The starting design is an 83-residue minibinder, modelled with its first strand laid along a strand of the target, a CesT family type III secretion system chaperone from Aeromonas. Every structure and binding call here comes from prediction rather than measurement.

Target: MNEQFDAALNALGHHLGIPLTTTEGVASITLDNSHTIHLAAIGDSQLALFVRLSPLKDAEQAIALLQQNLFSANPASPRIALSPDNHLILWSQHPLSAMDGSTLYQALTTLHHHSLSGLSASSDISESDRHDYSPSPLLKV

Starting design: SEELRELYEQLGEYEIPPGGPKNVTVQVSPEEYEEFLEFLEENLEEIEKKENRRVFFLKKFNVLYELFREGDKYFFVRRIVKQ

Backbone model:
Amino acid sequence: MNEQFDAALNALGHHLGIPLTTTEGVASITLDNSHTIHLAAIGDSQLALFVRLSPLKDAEQAIALLQQNLFSANPASPRIALSPDNHLILWSQHPLSAMDGSTLYQALTTLHHHSLSGLSASSDISESDRHDYSPSPLLKV
Amino acid sequence: SEELRELYEQLGEYEIPPGGPKNVTVQVSPEEYEEFLEFLEENLEEIEKKENRRVFFLKKFNVLYELFREGDKYFFVRRIVKQ
């Protein structure tokens, strides 16, 4: 039981207008019928937000995503990982000490917006796509 | 009953930022689903009642609260009513 995480979730619920609950330590929130975002404490002092996206399409997509995953000036920026079952995971991680209702709400909406912009698909090579120019902060590592 | 009163006060204290999400869906446990359902039945106007979906109206903030079930999963939804 992480009391600091529970307090942060309660404060987030006030910003969202709905009580938040956890199942096995994970809160699951869907904004505007989009991807479901999960929130969980990691160890004693960290909070992770993450979204399970589509399966990895191919090696070209993997290379492009790895190229975008370089370190940046903002360590709280959303990042891309690959799950053990080969799904793309969009995530961000934050110290719990930095989380209150407002900062957690901002982190949630940031991840939500990144999930909506889609991952720039270098493997979006279908003949119908003459150019795929969709720069986002996550994709511009 | 005091737990229900606390939940009701929480609903009255919520601030919905302008320009934020209009629909928020939270997955809940079956126990939480029943607790929220009892609270909503006692405190808000029910405007839809179907086997797997219950919808309630909070006039003060022009908001709908839904409880619905899909398979083995239970959901609680806050939806802003468009004027």

Binder Asn23, Thr25 and Gln27 pair backbone to backbone with target Asp32, Thr30 and Ser28. Between them, binder Val24 rests against target Leu16, Ile18 and Leu31, and binder Val26 against target Ile18. The target loop from Gly17 to Thr21 is the other main foothold: binder Leu7, Phe36 and Phe76 gather around its Pro19, and binder Glu32 hydrogen-bonds to its Thr21. Binder Tyr65 and Arg78 hydrogen-bond to the target backbone at Gly17 and Leu16, respectively.

The first mutant is P17N/K22N. Both positions lie in a binder loop, where Pro17 touches target Tyr105 and the Lys22 backbone bonds to target Asp32. Given these mutations, the mutant is expected to roughly equal the starting design, which stays in place. Asn17 only grazes target His15 and Tyr105, while Asn22 keeps the backbone bond, which apparently does not need lysine.

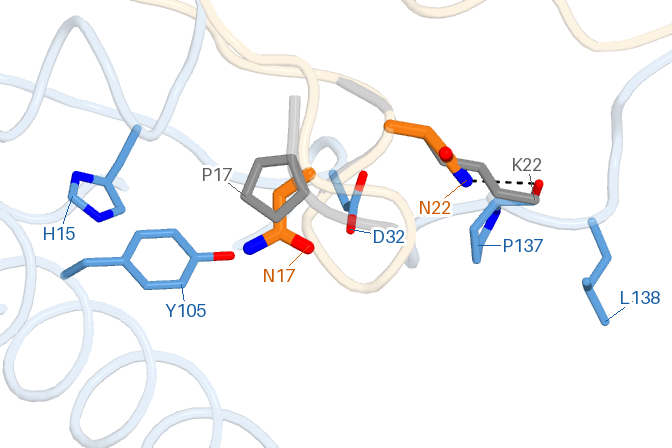
P17N/K22N near target His15, Asp32 and Tyr105, with the old binder laid onto the new pose, old side chains gray, new ones orange and target residues blue. Dashes in these pictures mark polar contacts in a single prediction; the text follows the consensus of the predictions, so the two can differ.

Y14W/K22R changes binder Lys22 again, along with Tyr14, a loop residue lying against target His14 and Gly17. The mutant is predicted to engage the target about as strongly as the start, and is set aside. Trp14 extends to target Ile18 and Pro19, and Arg22 keeps the backbone bond. The wider contact brings no evident benefit.

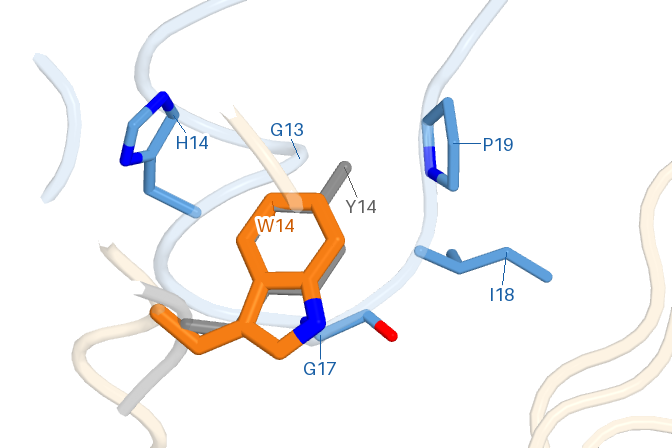
Y14W with target His14, Gly17, Ile18 and Pro19.

N23T/V77T alters binder Asn23, paired with target Asp32, and Val77, which skims target Ile18 from the fifth strand. The prediction against the start: about equivalent, so neither is kept. Thr23 preserves the backbone bonds and Thr77 remains marginal. Binder Tyr65 loses its bond to target Gly17 at no apparent cost.

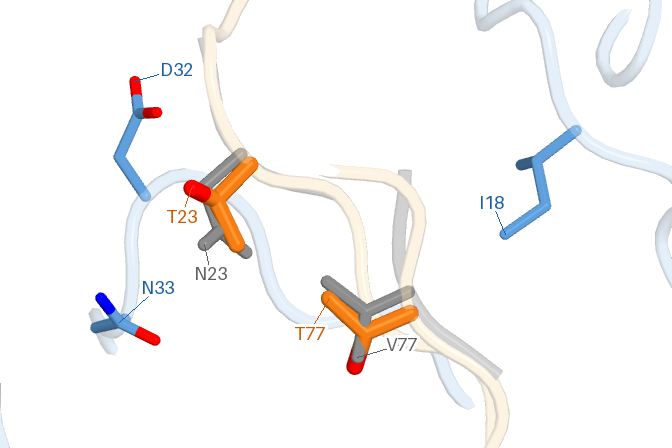
N23T/V77T with target Ile18, Asp32 and Asn33.

Y14M/V24W replaces binder Tyr14, on target His14 and Gly17, and Val24, among target Leu16, Ile18 and Leu31. This mutant is predicted to bind far worse than the start and is dropped. Met14 shifts to target Leu16, and Trp24 adds target Ile29, but binder Val26 leaves target Ile18, and binder Tyr65 and Arg78 lose contacts with target Gly17. Tryptophan may be too bulky for the valine's place, although the missing tyrosine could also contribute.

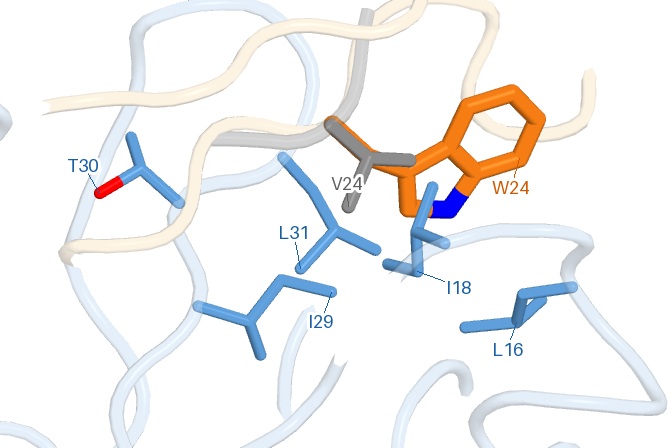
V24W with target Leu16, Ile18, Ile29 and Leu31.

Q10L/E32N involves two binder helices. Gln10, in the first, only brushes target Asn10, His14 and Pro19; Glu32, in the second, bonds to target Thr21. If we introduce both mutations, we see tighter predicted binding, and this becomes the best design so far. Leu10 settles against target His14, Ile18 and Pro19, while Asn32 touches target Thr21 without the hydrogen bond. Leucine plausibly suits this largely nonpolar patch better than glutamine, but neither mutation is tested alone.

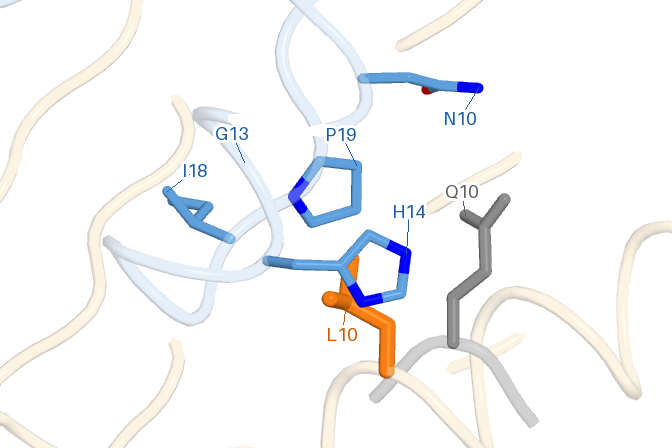
Q10L with target Asn10, His14, Ile18 and Pro19.

P21H/V28Q changes the loops flanking the binder's first strand, where Pro21 leans on target Leu31 and Val28 lightly touches target Thr21 and Thr23. With these mutations, the target is expected to find the binder a looser partner than the best design so far, so both are discarded. His21 hydrogen-bonds to target Asp32 and Gln28 to the backbone of target Pro19, yet binder Leu10 loses target Ile18 and binder Phe36 loses target Thr21. The new bonds may not repay the lost packing and the cost of taking polar groups out of water.

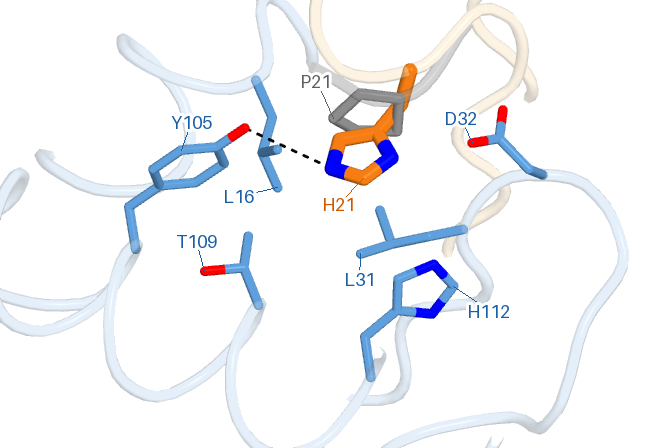
P21H with target Leu31, Asp32 and Tyr105.

E6N replaces binder Glu6, which just reaches target Asn10 from the first helix. Given E6N, the mutant is expected to roughly match the best design so far, and is not adopted. Asn6 hydrogen-bonds to target Asn10, and binder Glu3 and Gln27 pick up target Thr21. The new bond may simply replace one with water.

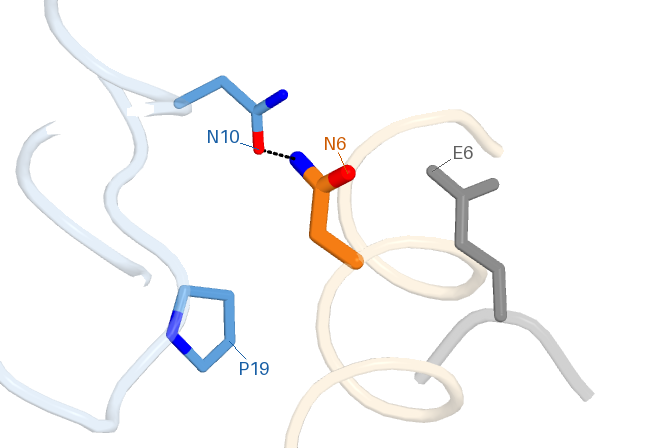
E6N with target Asn10 and Pro19, the old binder laid onto the new pose.

E6M swaps the same glutamate, at the fringe of target Asn10, for methionine. The mutant is modelled to engage the target more strongly and becomes the best design so far. Met6 lies across Asn10, Gly13 and His14 of the target helix and reaches target Pro19, while binder Leu10 gives up target His14. Binder Glu3 and Gln27 again gain target Thr21, but they also do so with Asn6, so the long nonpolar side chain is the likelier cause.

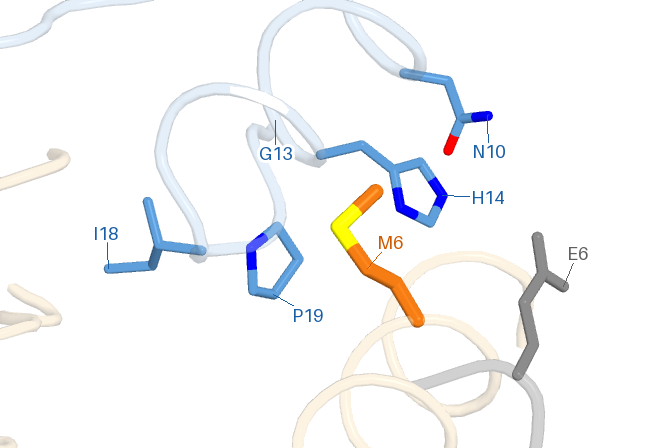
E6M with target Asn10, Gly13, His14 and Pro19.

G20V/K73R alters binder Gly20, a loop residue scarcely touching target Tyr105, and Lys73, in the fifth strand with no lasting target contact. The computed result against the best design so far: about equivalent, and the pair is left behind. Val20 meets target Leu16, Arg73 stays unengaged, and binder Tyr65 loses its bond to target Gly17. Added nonpolar contact does not seem to pay everywhere.

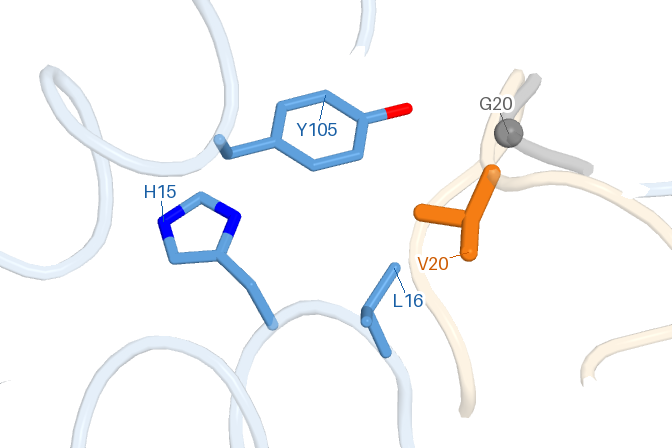
G20V with target His15, Leu16 and Tyr105.

N23I/F76L changes binder Asn23, opposite target Asp32, and Phe76, which covers target Ile18 and Pro19 from the fifth strand. The mutant is predicted to bind about equally, leaving the best design so far unchanged. Both new residues keep the old contacts, though binder Glu3 loses target Pro19. Position 23 appears to work through its backbone, and leucine seems an adequate nonpolar substitute at 76 here.

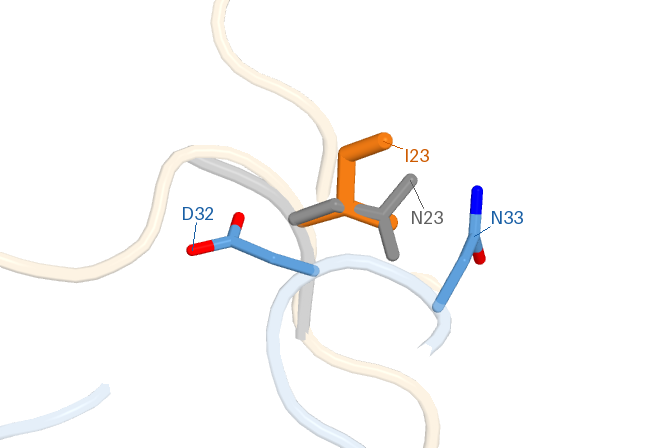
N23I with target Asp32 and Asn33.

L10E/N32M revisits binder Leu10, now against target Gly17 and Ile18, and Asn32, against target Thr21. If we introduce these, we see looser predicted binding than with the best design so far, and keep neither. Glu10 retains only target Gly17, and Met32 hardly reaches target Thr21. Binder Val24 also loses target Leu16, and binder Tyr65 its hydrogen bond. A charge beside target Ile18 is probably unfavorable, though Met32 may share the blame.

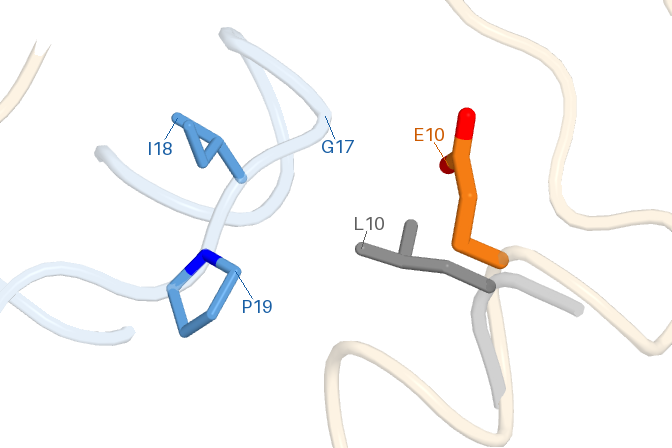
L10E with target Gly17, Ile18 and Pro19.

V77T now comes alone, at the binder valine that skims target Ile18. The target is expected to find this an essentially unchanged partner, so the best design so far stands. Thr77 is just as peripheral, and binder Tyr65 again loses its bond to target Gly17, suggesting that this bond is dispensable.

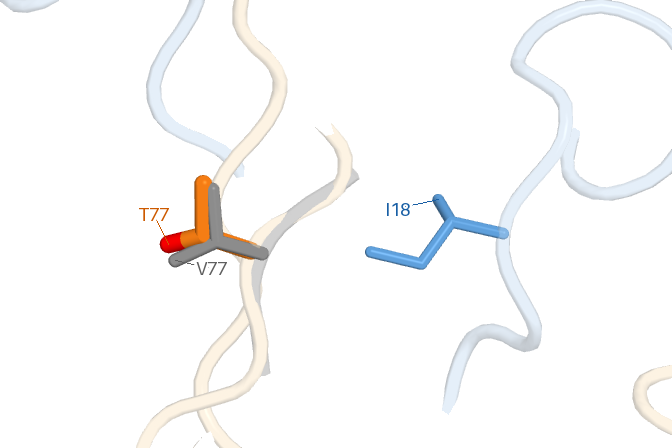
V77T with target Ile18.

E3A shortens binder Glu3, which lies against target Pro19 and Thr21 from the first helix. Given E3A, the mutant is expected to be about level with the best design so far, and Glu3 stays. Ala3 only grazes target Pro19, and the backbone bond from binder Gln27 to target Thr21 disappears. These edge contacts apparently add little, consistent with Met6's own packing driving the earlier gain.

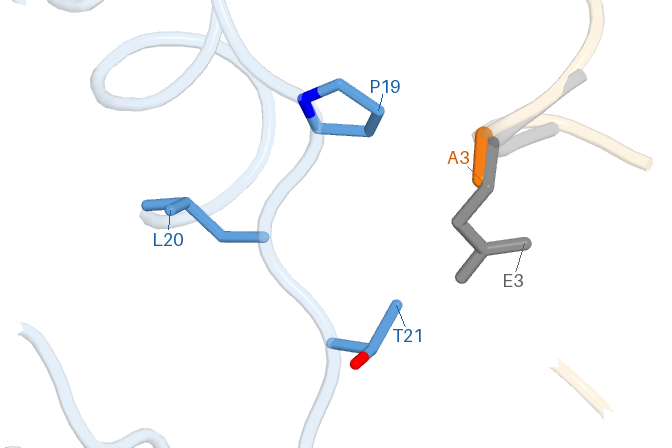
E3A with target Pro19, Leu20 and Thr21.

N32Q/R78N changes binder Asn32, on target Thr21, and Arg78, which reaches from the fifth strand to bond with the backbone of target Leu16 and touch target Ile18. The mutant is predicted to engage the target less strongly than the best design so far and is dropped. Gln32 gains a hydrogen bond to target Thr21; Asn78 keeps target Ile18 but bonds to the backbone of target Gly17 instead. Arginine's reach or charge may matter, but the two mutations cannot be separated.

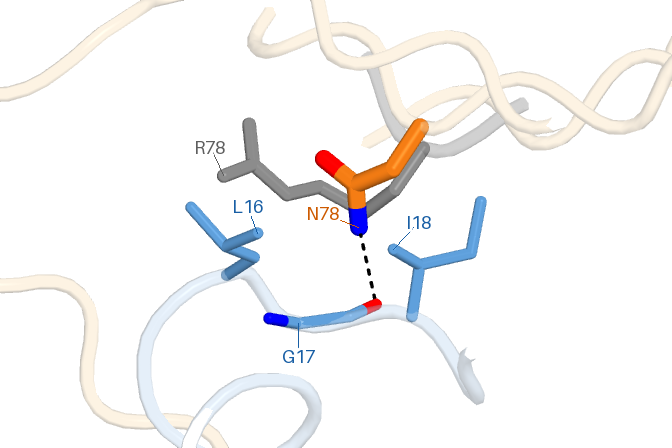
R78N with target Leu16, Gly17 and Ile18.

Y8K/K73R alters binder Tyr8, in the first helix, and Lys73, in the fifth strand, neither in sustained contact with the target. The prediction against the best design so far: stronger, and both are carried forward. Neither new residue engages the target steadily. Elsewhere, binder Leu10 gains target Pro19, binder Tyr14 trades target His14 for Leu16, binder Tyr65 loses its bond, and binder Arg78 leaves target Ile18. These shifts do not clearly explain the gain.

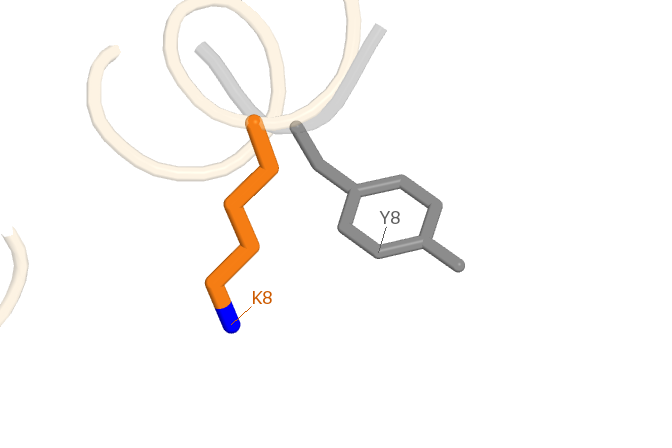
Y8K, with no target residue near enough to draw.

N23I/V28I replaces binder Asn23, paired with target Asp32, and Val28, in glancing contact with target Thr21. The mutant is computed to bind about as well as the best design so far and is not kept. Ile23 holds the backbone bonds. Ile28 rests on target Thr21 while binder Glu3, Gln27 and Asn32 lose their contacts with it, which may amount to an even trade.

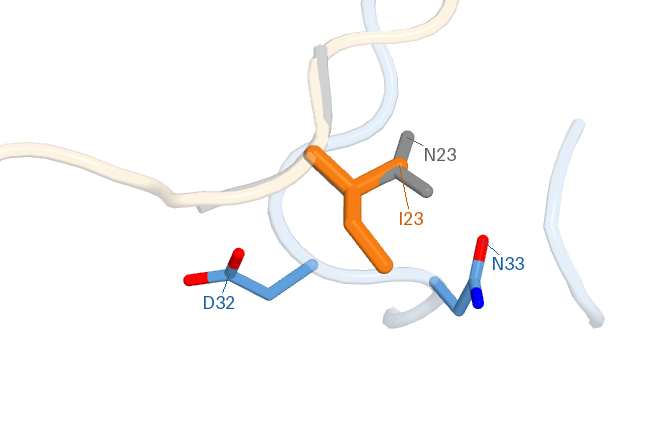
N23I beside target Asp32 and Asn33.

L7F/F76L exchanges the side chains of binder Leu7, on target Pro19 from the first helix, and Phe76, on target Ile18 and Pro19. With this swap, the target is expected to find the binder a looser partner, so the best design so far remains. Both positions keep their contacts. Binder Tyr14 loses a bond to the backbone of target His15, although binder Tyr65 and Arg78 regain contacts with the target loop. Since Leu76 is tolerated alongside N23I, suspicion falls on the bulkier Phe7 or on the combination.

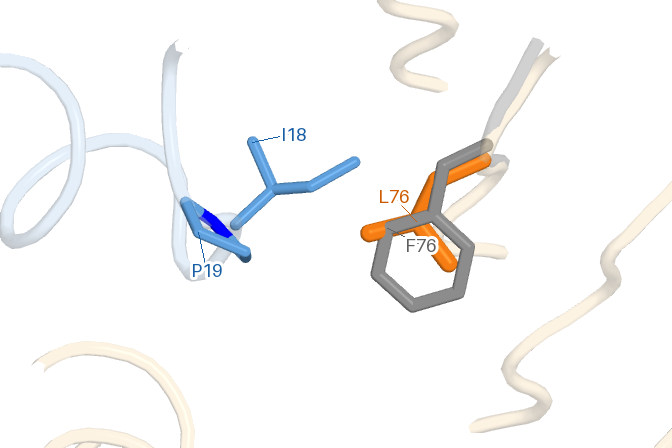
F76L with target Ile18 and Pro19.

The best design overall carries E6M/Y8K/Q10L/E32N/K73R. It is predicted to bind far better than the start, with a confidently modelled interface.

Final design: SEELRMLKELLGEYEIPPGGPKNVTVQVSPENYEEFLEFLEENLEEIEKKENRRVFFLKKFNVLYELFREGDRYFFVRRIVKQ

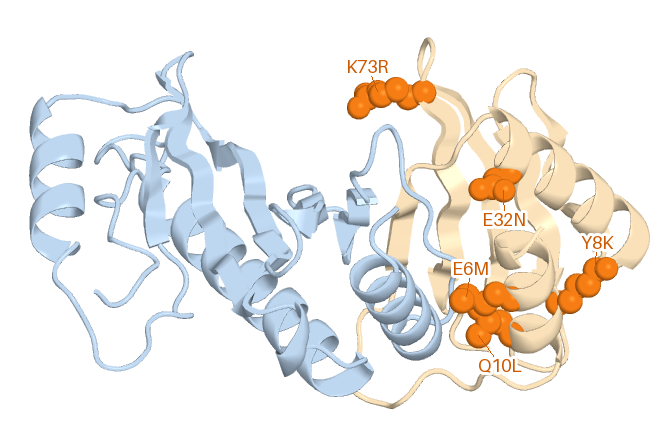
The final complex, with the target pale blue, the binder pale orange and side chains that differ from the start as orange spheres.

The predictions favor a binder that pairs its backbone with target Ser28, Thr30 and Asp32 and surrounds target Ile18 and Pro19 with nonpolar side chains. On the binder's pairing strand, position 23 accepts asparagine, threonine or isoleucine, while compact valines at 24 and 26 supply the packing. On its first helix, the favored set is methionine at 6, the only gain traced to a single mutation, with leucines at 7 and 10. Binder Phe36 and a phenylalanine or leucine at 76 complete the cover, and Tyr14 and Arg78 bond to the target backbone. Binder Asn32, Lys8 and Arg73 arrive in favorable pairs, with their individual roles unresolved.

The predictions argue against large aromatics at binder positions 24 and 7, a negative charge at 10, a short side chain at 78, and polar replacements at 21 and 28, though each warning rests on a double mutant. Extra hydrogen bonds at the rim bring no predicted gain in these mutants; well-fitted nonpolar contact where the target's helix meets its loop is the better prospect.